# Engineering a nanobody against a NIPSNAP domain-containing protein

The target, a NIPSNAP domain-containing protein from Bacteroidota: MAFHNKETSIESPIHQLRIYQVPKENRMVFHERFRDHAHRIMKKYGFNIVSIWESNFNNKVEFVYLLEWKDKKTMENAWKNFMADQEWKDIKKESSKIHGTFVENIEDRTLMLTDYSPQKKLLKE

The starting nanobody: QVQLVESGGGLVQPGRSLRLSCAASGYSVSLNRMAWYRQAPGKQRELVASIAHEGDTNYADSVKGRFTISRDNGKNTVYLQMNSLKPEDTAVYYCNVGYNEYWGQGTQVTVSS

Structure prediction before any mutation:
């Protein structure tokens, strides 16, 4: 029987992995928009970003970030509110008008930590 | 570049069924959360059903037990089976990929006698 202390008995968070394929010509302006606007607005709605990466895969620029959520309901509500945010809608509309397509493809995956992960929660409160 | 095309809507009587289809190109339905939303006139767009990439489903309380979301990875298509339709289900139905901001024109569902 395994120990049931705080790390094993607490409500398990879920993680959301997002992978965007970004047109190379818009790499810089994509990062500027995310860094200067999306990140701030996401924080307003309770998004908990664990980390943000860039990679090059098959000659494509990939923008990758990982989110931590208390549960699926919290995740769905936060996304609903973020998608409806008027400032963010306006920013995306204006930037796409100037630069065209920012995202060619998205992957969105829900992940659960395994019981053998070194960490049981990736963000500390 | 990414296209989401909703179809299968129509005018039906209460208690009847419809099956909506969402054909996706540019995005893989097997690698993404896929979702159906609806918007009635003068109302905000609301989540109806979603299916996570791993297959877990979620439904709005108002449609639980009546609607079923599914996908066919080979056709890169997502479905919404809508049974026991009610006048309150009248709306334009949209599909969405991975919480993306790109919305198609949707498909109109009207439930009326």
């Amino acid at each position: 029987m395994a120990f049931h202390n705080k790390e094993t008995s607490i409500e398990s968070p879920i993680h959301q992995l997002r992978i965007y394929q970004v047109p190379k010509e818009n790499r810089m302006v994509f990062h500027e928009r995310f860094r200067d606007h999306a990140h701030r607005i996401m924080k307003k709605y309770g998004f908990n970003i664990v980390s943000i990466w860039e990679s090059n895969f098959n000659n494509k620029v990939e923008f990758v970030y990982l989110l931590e959520w208390k549960d699926k309901k919290t995740m769905e509500n936060a996304w609903k509110n973020f998608m409806a945010d008027q400032e963010w809608k306006d920013i995306k509309k204006e930037s796409s008008k100037i630069h065209g397509t920012f995202v060619e493809n998205i992957e969105d995956r829900t992940l659960m930590l395994t019981d053998y992960s070194p960490q049981k929660k990736l963000l500390k409160e | 570049q990414v296209q989401l095309v909703e179809s299968g809507g129509g005018l039906v009587q209460p208690g009847r069924s419809l099956r909506l289809s969402c054909a996706a190109s540019g995005y893989s339905v097997s690698l993404n959360r896929m979702a159906w939303y609806r918007q009635a006139p003068g109302k905000q767009r609301e989540l109806v059903a979603s299916i996570a990439h791993e297959g877990d489903t979620n439904y709005a309380d108002s449609v639980k037990g009546r609607f079923t979301i599914s996908r066919d990875n080979g056709k890169n298509t997502v479905y919404l089976q809508m049974n026991s339709l009610k006048p309150e289900d009248t709306a334009v139905y949209y599909c969405n990929v991975g919480y993306n901001e790109y919305w198609g024109q949707g498909t109109q569902v009207t439930v009326s006698s």

The site on the target combined a strand running from Glu104 to Thr110, nearby Arg18, and a helical surface bearing Lys72, Glu76, Trp79, Met83 and Lys92. Numbering is sequential along each chain, and mutations always refer to the binder. All structures and binding effects described here, however plausible, were computed rather than measured.

## 1. His53 to Asn

Modelled with the target, the His53 to Asn candidate seemed a far weaker binder than the starting design. In CDR2, the histidine had packed against target Arg109 and Thr110 and hydrogen-bonded to the Thr110 backbone. The smaller asparagine gave no reliable pose, suggesting that the ring mattered.

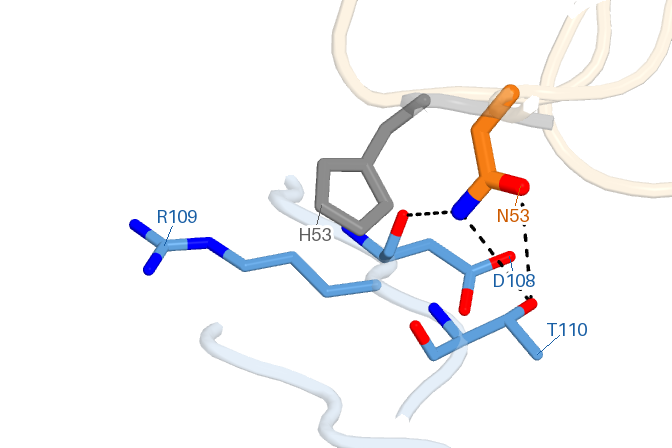
His53 to Asn near target Arg109 and Thr110, with the old side chain gray, the new one orange and target residues blue. These views use one predicted model apiece and draw its polar contacts as dashes; the discussion ignores those that don't recur across predictions.

## 2. Arg33 to Lys

The Arg33 to Lys candidate showed poorer predicted binding. Lysine preserved this CDR1 position's salt bridge to target Glu76, but the pose shifted. CDR3 gained contacts, while binder Asn32 lost its packing on target Glu107 and binder His53 lost its hold on target Thr110. Conserving the charge was apparently not enough.

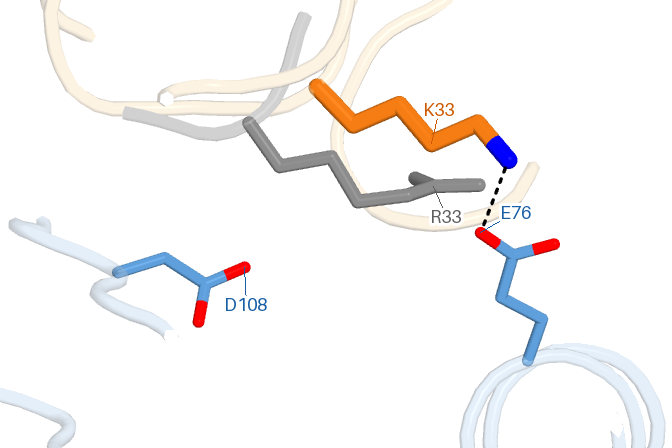
Arg33 to Lys near target Glu76 and Asp108.

## 3. Leu31 to Ala and Asp56 to Val

Between the running best and the candidate with Leu31 to Ala and Asp56 to Val, the predictions strongly favored the running best. Leu31 in CDR1 had packed against target Glu107, and Asp56 in CDR2 had formed a salt bridge with target Lys72. No dependable complex emerged, and either mutation could have been responsible.

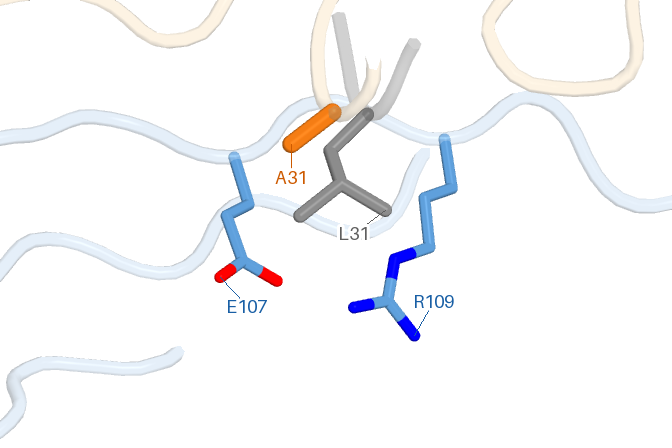
Leu31 to Ala near target Glu107 and Arg109.

## 4. Tyr27 to Leu

With Tyr27 to Leu, predicted affinity improved. The CDR1 tyrosine had rested against target Asn105 and Ile106, whereas leucine only grazed them, so the contacts did not explain the gain. This candidate became the running best.

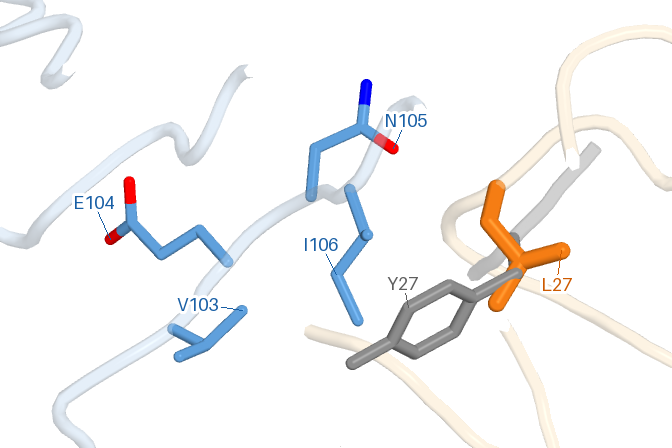
Tyr27 to Leu near target Asn105 and Ile106.

## 5. Glu101 to Thr

The modelled Glu101 to Thr candidate appeared to bind much more weakly. In CDR3, the glutamate had formed a salt bridge with the target's Arg33 and packed against its Lys92. Threonine, shorter and neutral, could not supply that charge pairing, which may explain why the pose became uncertain.

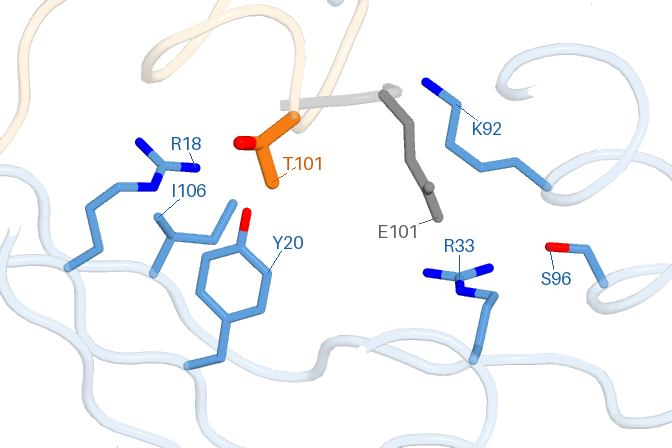
Glu101 to Thr, overlaid on the earlier pose, near target Arg33 and Lys92.

## 6. Tyr99 to Val

The Tyr99 to Val candidate showed far poorer computed binding. This CDR3 tyrosine had lain against target Trp79 and Met83, both good partners for an aromatic ring. Valine probably covered too little of that surface, and no reliable pose was found.

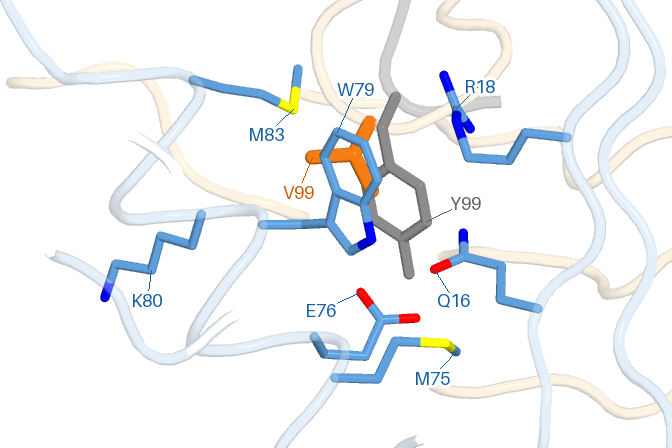
Tyr99 to Val, overlaid on the earlier pose, near target Trp79 and Met83.

## 7. Asn32 to Lys

Against the Asn32 to Lys candidate, the running best was by far the better predicted binder. The CDR1 asparagine had hydrogen-bonded to the backbone of target Ile106 and Asp108. An amide can both donate and accept hydrogen bonds, whereas lysine's long side chain only donates, a possible reason that no clear pose emerged.

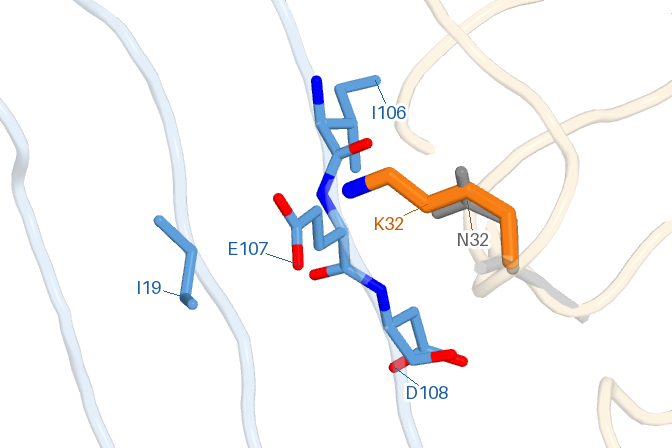
Asn32 to Lys, overlaid on the earlier pose, near target Ile106 and Asp108.

## 8. Tyr99 to Gln

For Tyr99 to Gln, predicted affinity declined sharply. Glutamine could still form hydrogen bonds but offered no ring to target Trp79 and Met83. The binder's placement became uncertain, suggesting that polarity alone was no substitute.

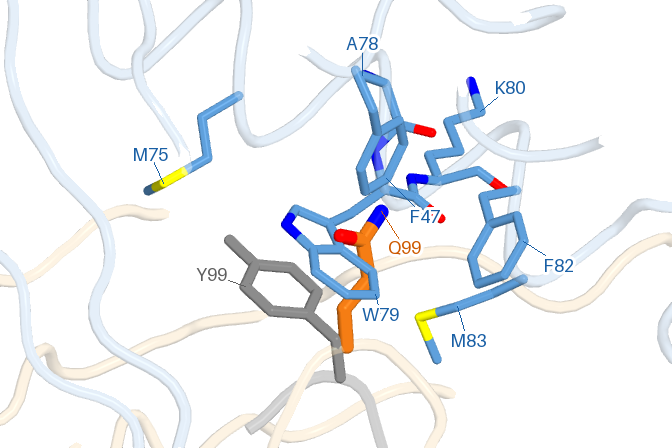
Tyr99 to Gln, overlaid on the earlier pose, near target Trp79 and Met83.

## 9. Tyr99 to Leu

As modelled, the Tyr99 to Leu candidate seemed a much weaker binder. Although hydrophobic and larger than valine, leucine yielded no convincing pose. Target Trp79 and Met83 apparently preferred a broad, flat partner to a branched one.

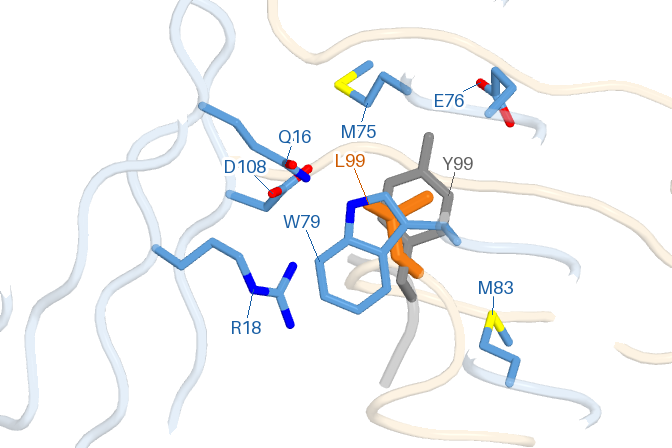
Tyr99 to Leu, overlaid on the earlier pose, near target Trp79 and Met83.

## 10. Tyr99 to Pro

The Tyr99 to Pro candidate showed much poorer predicted binding. Proline removed the aromatic surface facing target Trp79 and Met83 and may also have distorted CDR3. The complex could not be modelled with confidence.

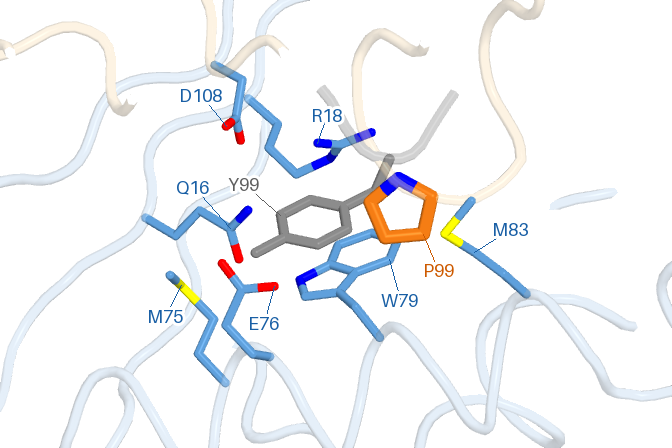
Tyr99 to Pro, overlaid on the earlier pose, near target Trp79 and Met83.

## 11. Arg33 to His and His53 to Gln

Compared with the candidate carrying Arg33 to His and His53 to Gln, the running best was expected to bind far better. Binder position 33 only brushed target Asp108, before and after. Gln53 lost the histidine's packing on target Arg109 and Thr110 and its hydrogen bond to the Thr110 backbone. That loss was a plausible cause, though neither mutation was tested alone.

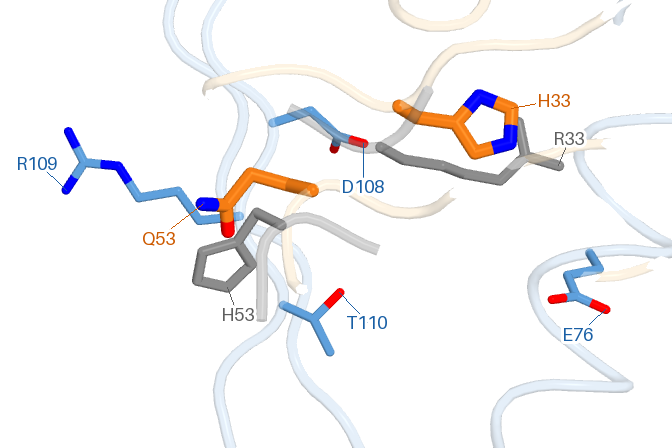
Arg33 to His and His53 to Gln near target Asp108, Arg109 and Thr110.

## 12. Arg33 to Leu and Tyr99 to Asn

With Arg33 to Leu and Tyr99 to Asn, computed affinity fell steeply. The arginine had made only glancing contact with target Asp108, while the tyrosine had covered target Trp79 and Met83. No trustworthy pose resulted, and the two effects could not be separated.

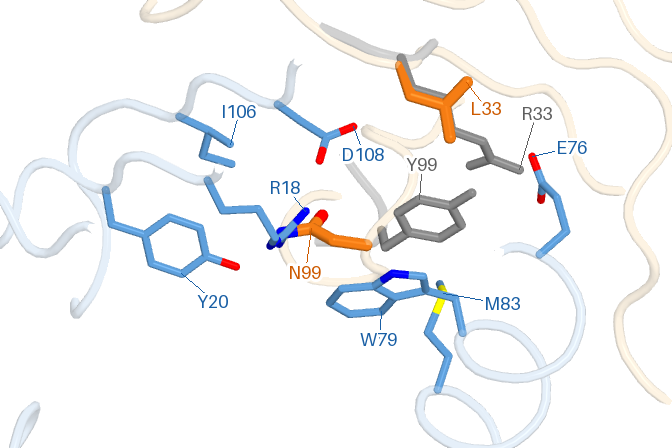
Arg33 to Leu and Tyr99 to Asn, overlaid on the earlier pose, near target Trp79, Met83 and Asp108.

## 13. Gly98 to Pro

In the modelled complex, the Gly98 to Pro candidate appeared a far weaker binder. The CDR3 backbone kept its hydrogen bond to target Arg18, and binder Arg33 gained contacts with target Asp108 and Thr110. However, binder Leu31 lost its backbone hydrogen bond with target Asp108, so the rigid proline may have disturbed CDR1 indirectly.

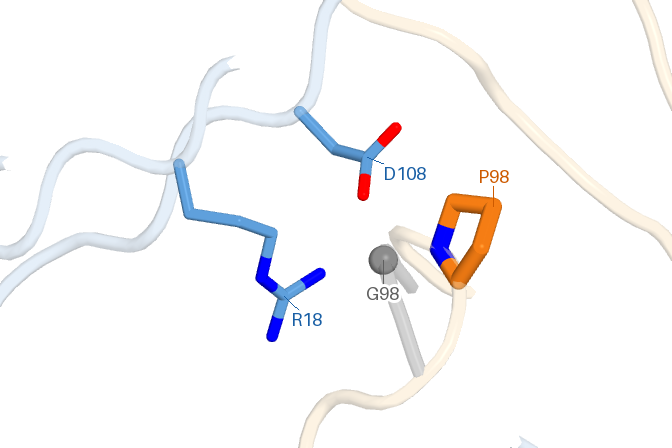
Gly98 to Pro near target Arg18 and Asp108.

## 14. Gly98 to Arg

The Gly98 to Arg candidate showed far poorer predicted binding. A bulky cation replaced the glycine whose backbone had bonded to target Arg18, and no clear pose remained. Charge repulsion was possible, but the proline result suggested a broader need for glycine's small size or flexibility.

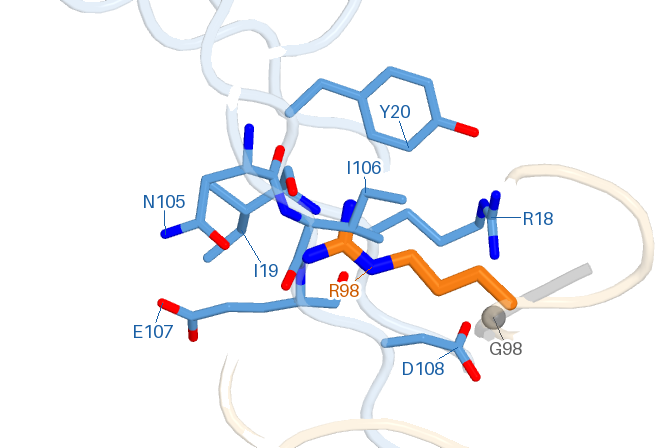
Gly98 to Arg, overlaid on the earlier pose, near target Arg18 and Tyr20.

## 15. Asn32 to Val and Glu101 to Val

Of the running best and the candidate with Asn32 to Val and Glu101 to Val, the former was predicted to bind much better. Valine side chains could replace neither the hydrogen bonds to the target strand nor the salt bridge to target Arg33. Either loss might have accounted for the lack of a dependable pose.

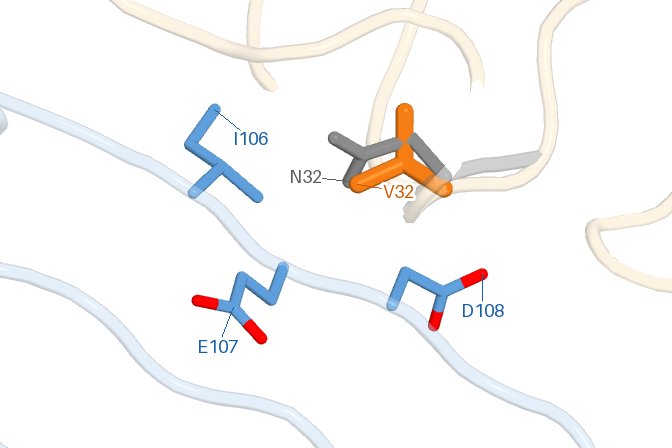
Asn32 to Val, overlaid on the earlier pose, near target Ile106, Glu107 and Asp108.

## 16. Gly26 to Pro and Leu31 to Arg

For Gly26 to Pro with Leu31 to Arg, predicted affinity improved. Binder position 26 remained in faint contact with target Glu104 and Asn105. Arg31 kept leucine's packing on target Glu107 and its backbone bond with target Asp108, and added a salt bridge to Glu107, despite lying near the like charge of target Arg109. The backbones of binder Leu27 and Arg33 also gained hydrogen bonds to target Asn105 and Asp108, respectively.

Arginine's long stem and charged tip offered a likely explanation, although a contribution from proline could not be excluded. Both mutations joined Leu27 in the running best.

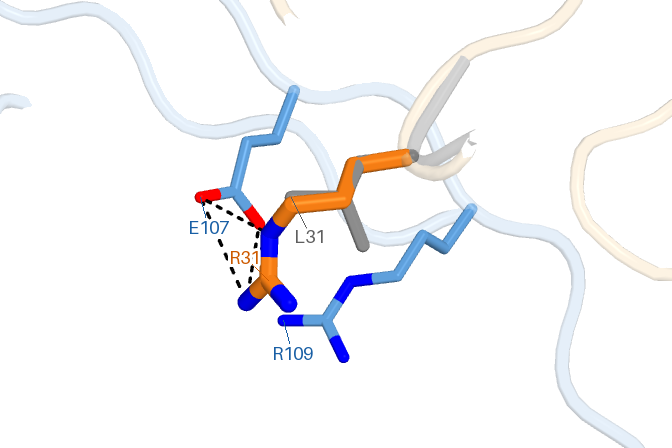
Leu31 to Arg near target Glu107 and Arg109.

## 17. Ser28 to Thr and Tyr99 to Asn

The modelled candidate with Ser28 to Thr and Tyr99 to Asn seemed a much weaker binder. Neither residue at position 28 engaged the target consistently, and Asn99 still lay against target Trp79 and Met83. Binder Asn58 gained packing on target Glu76, while binder Glu54 lost a salt bridge to target Lys72. Earlier candidates pointed to the missing ring, but this pair did not isolate it.

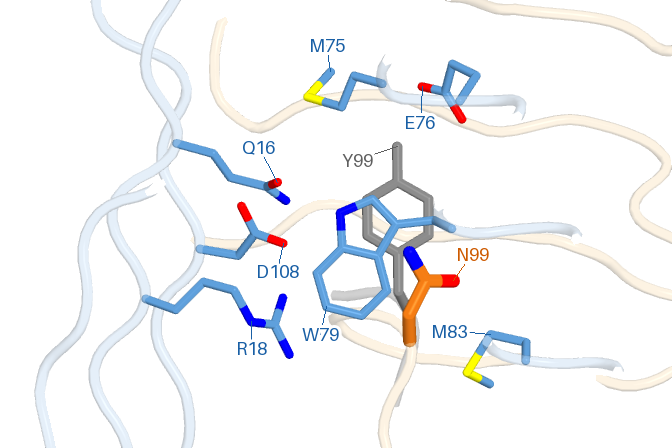
Tyr99 to Asn near target Trp79 and Met83.

## 18. Asn100 to Ser

The Asn100 to Ser candidate showed better predicted binding. The CDR3 asparagine had packed against target Ile106, whereas serine only skimmed target Tyr20, Met83 and Ile106. Binder Tyr102 gained packing on target Thr101, although binder Leu27 lost its hydrogen bond to target Asn105. The smaller residue may have let the loop settle more comfortably, and the mutation was kept.

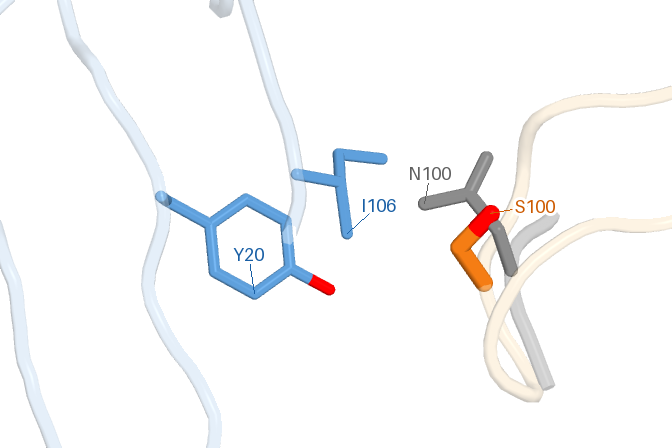
Asn100 to Ser near target Tyr20 and Ile106.

## What the target wanted from a binder

The best design overall combined Gly26 to Pro, Tyr27 to Leu, Leu31 to Arg and Asn100 to Ser. It was predicted to bind far better than the start, through a confidently modelled interface.

Its sequence: QVQLVESGGGLVQPGRSLRLSCAASPLSVSRNRMAWYRQAPGKQRELVASIAHEGDTNYADSVKGRFTISRDNGKNTVYLQMNSLKPEDTAVYYCNVGYSEYWGQGTQVTVSS

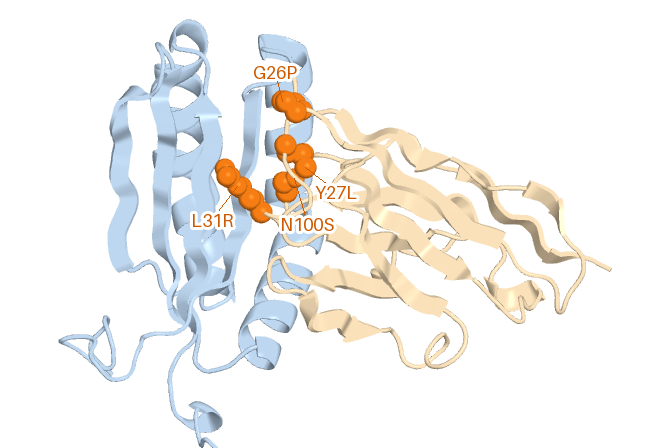
The final complex, with the target pale blue, the binder pale orange and the side chains that differ from the start as orange spheres.

Along the target strand from Ile106 to Thr110, the predictions favored backbone pairing through binder positions 31 and 33, a short amide at 32 and histidine at 53. Arginine suited position 31, opposite target Glu107, though it was tested only alongside Pro26. In CDR3 they favored glycine at 98 beside target Arg18, tyrosine's ring at 99 against target Trp79 and Met83, and an acidic residue at 101 facing target Arg33. Binder Asp56 supplied another charge pair, with target Lys72.

Smaller side chains were preferred at binder positions 27 and 100, even with lighter contact. The predictions argued against nonaromatic residues at 99, against replacing the binder's Asn32, Arg33, His53, Gly98 or Glu101, and against gaining contacts elsewhere at the cost of hydrogen bonds to the backbone of target Asp108 or Thr110.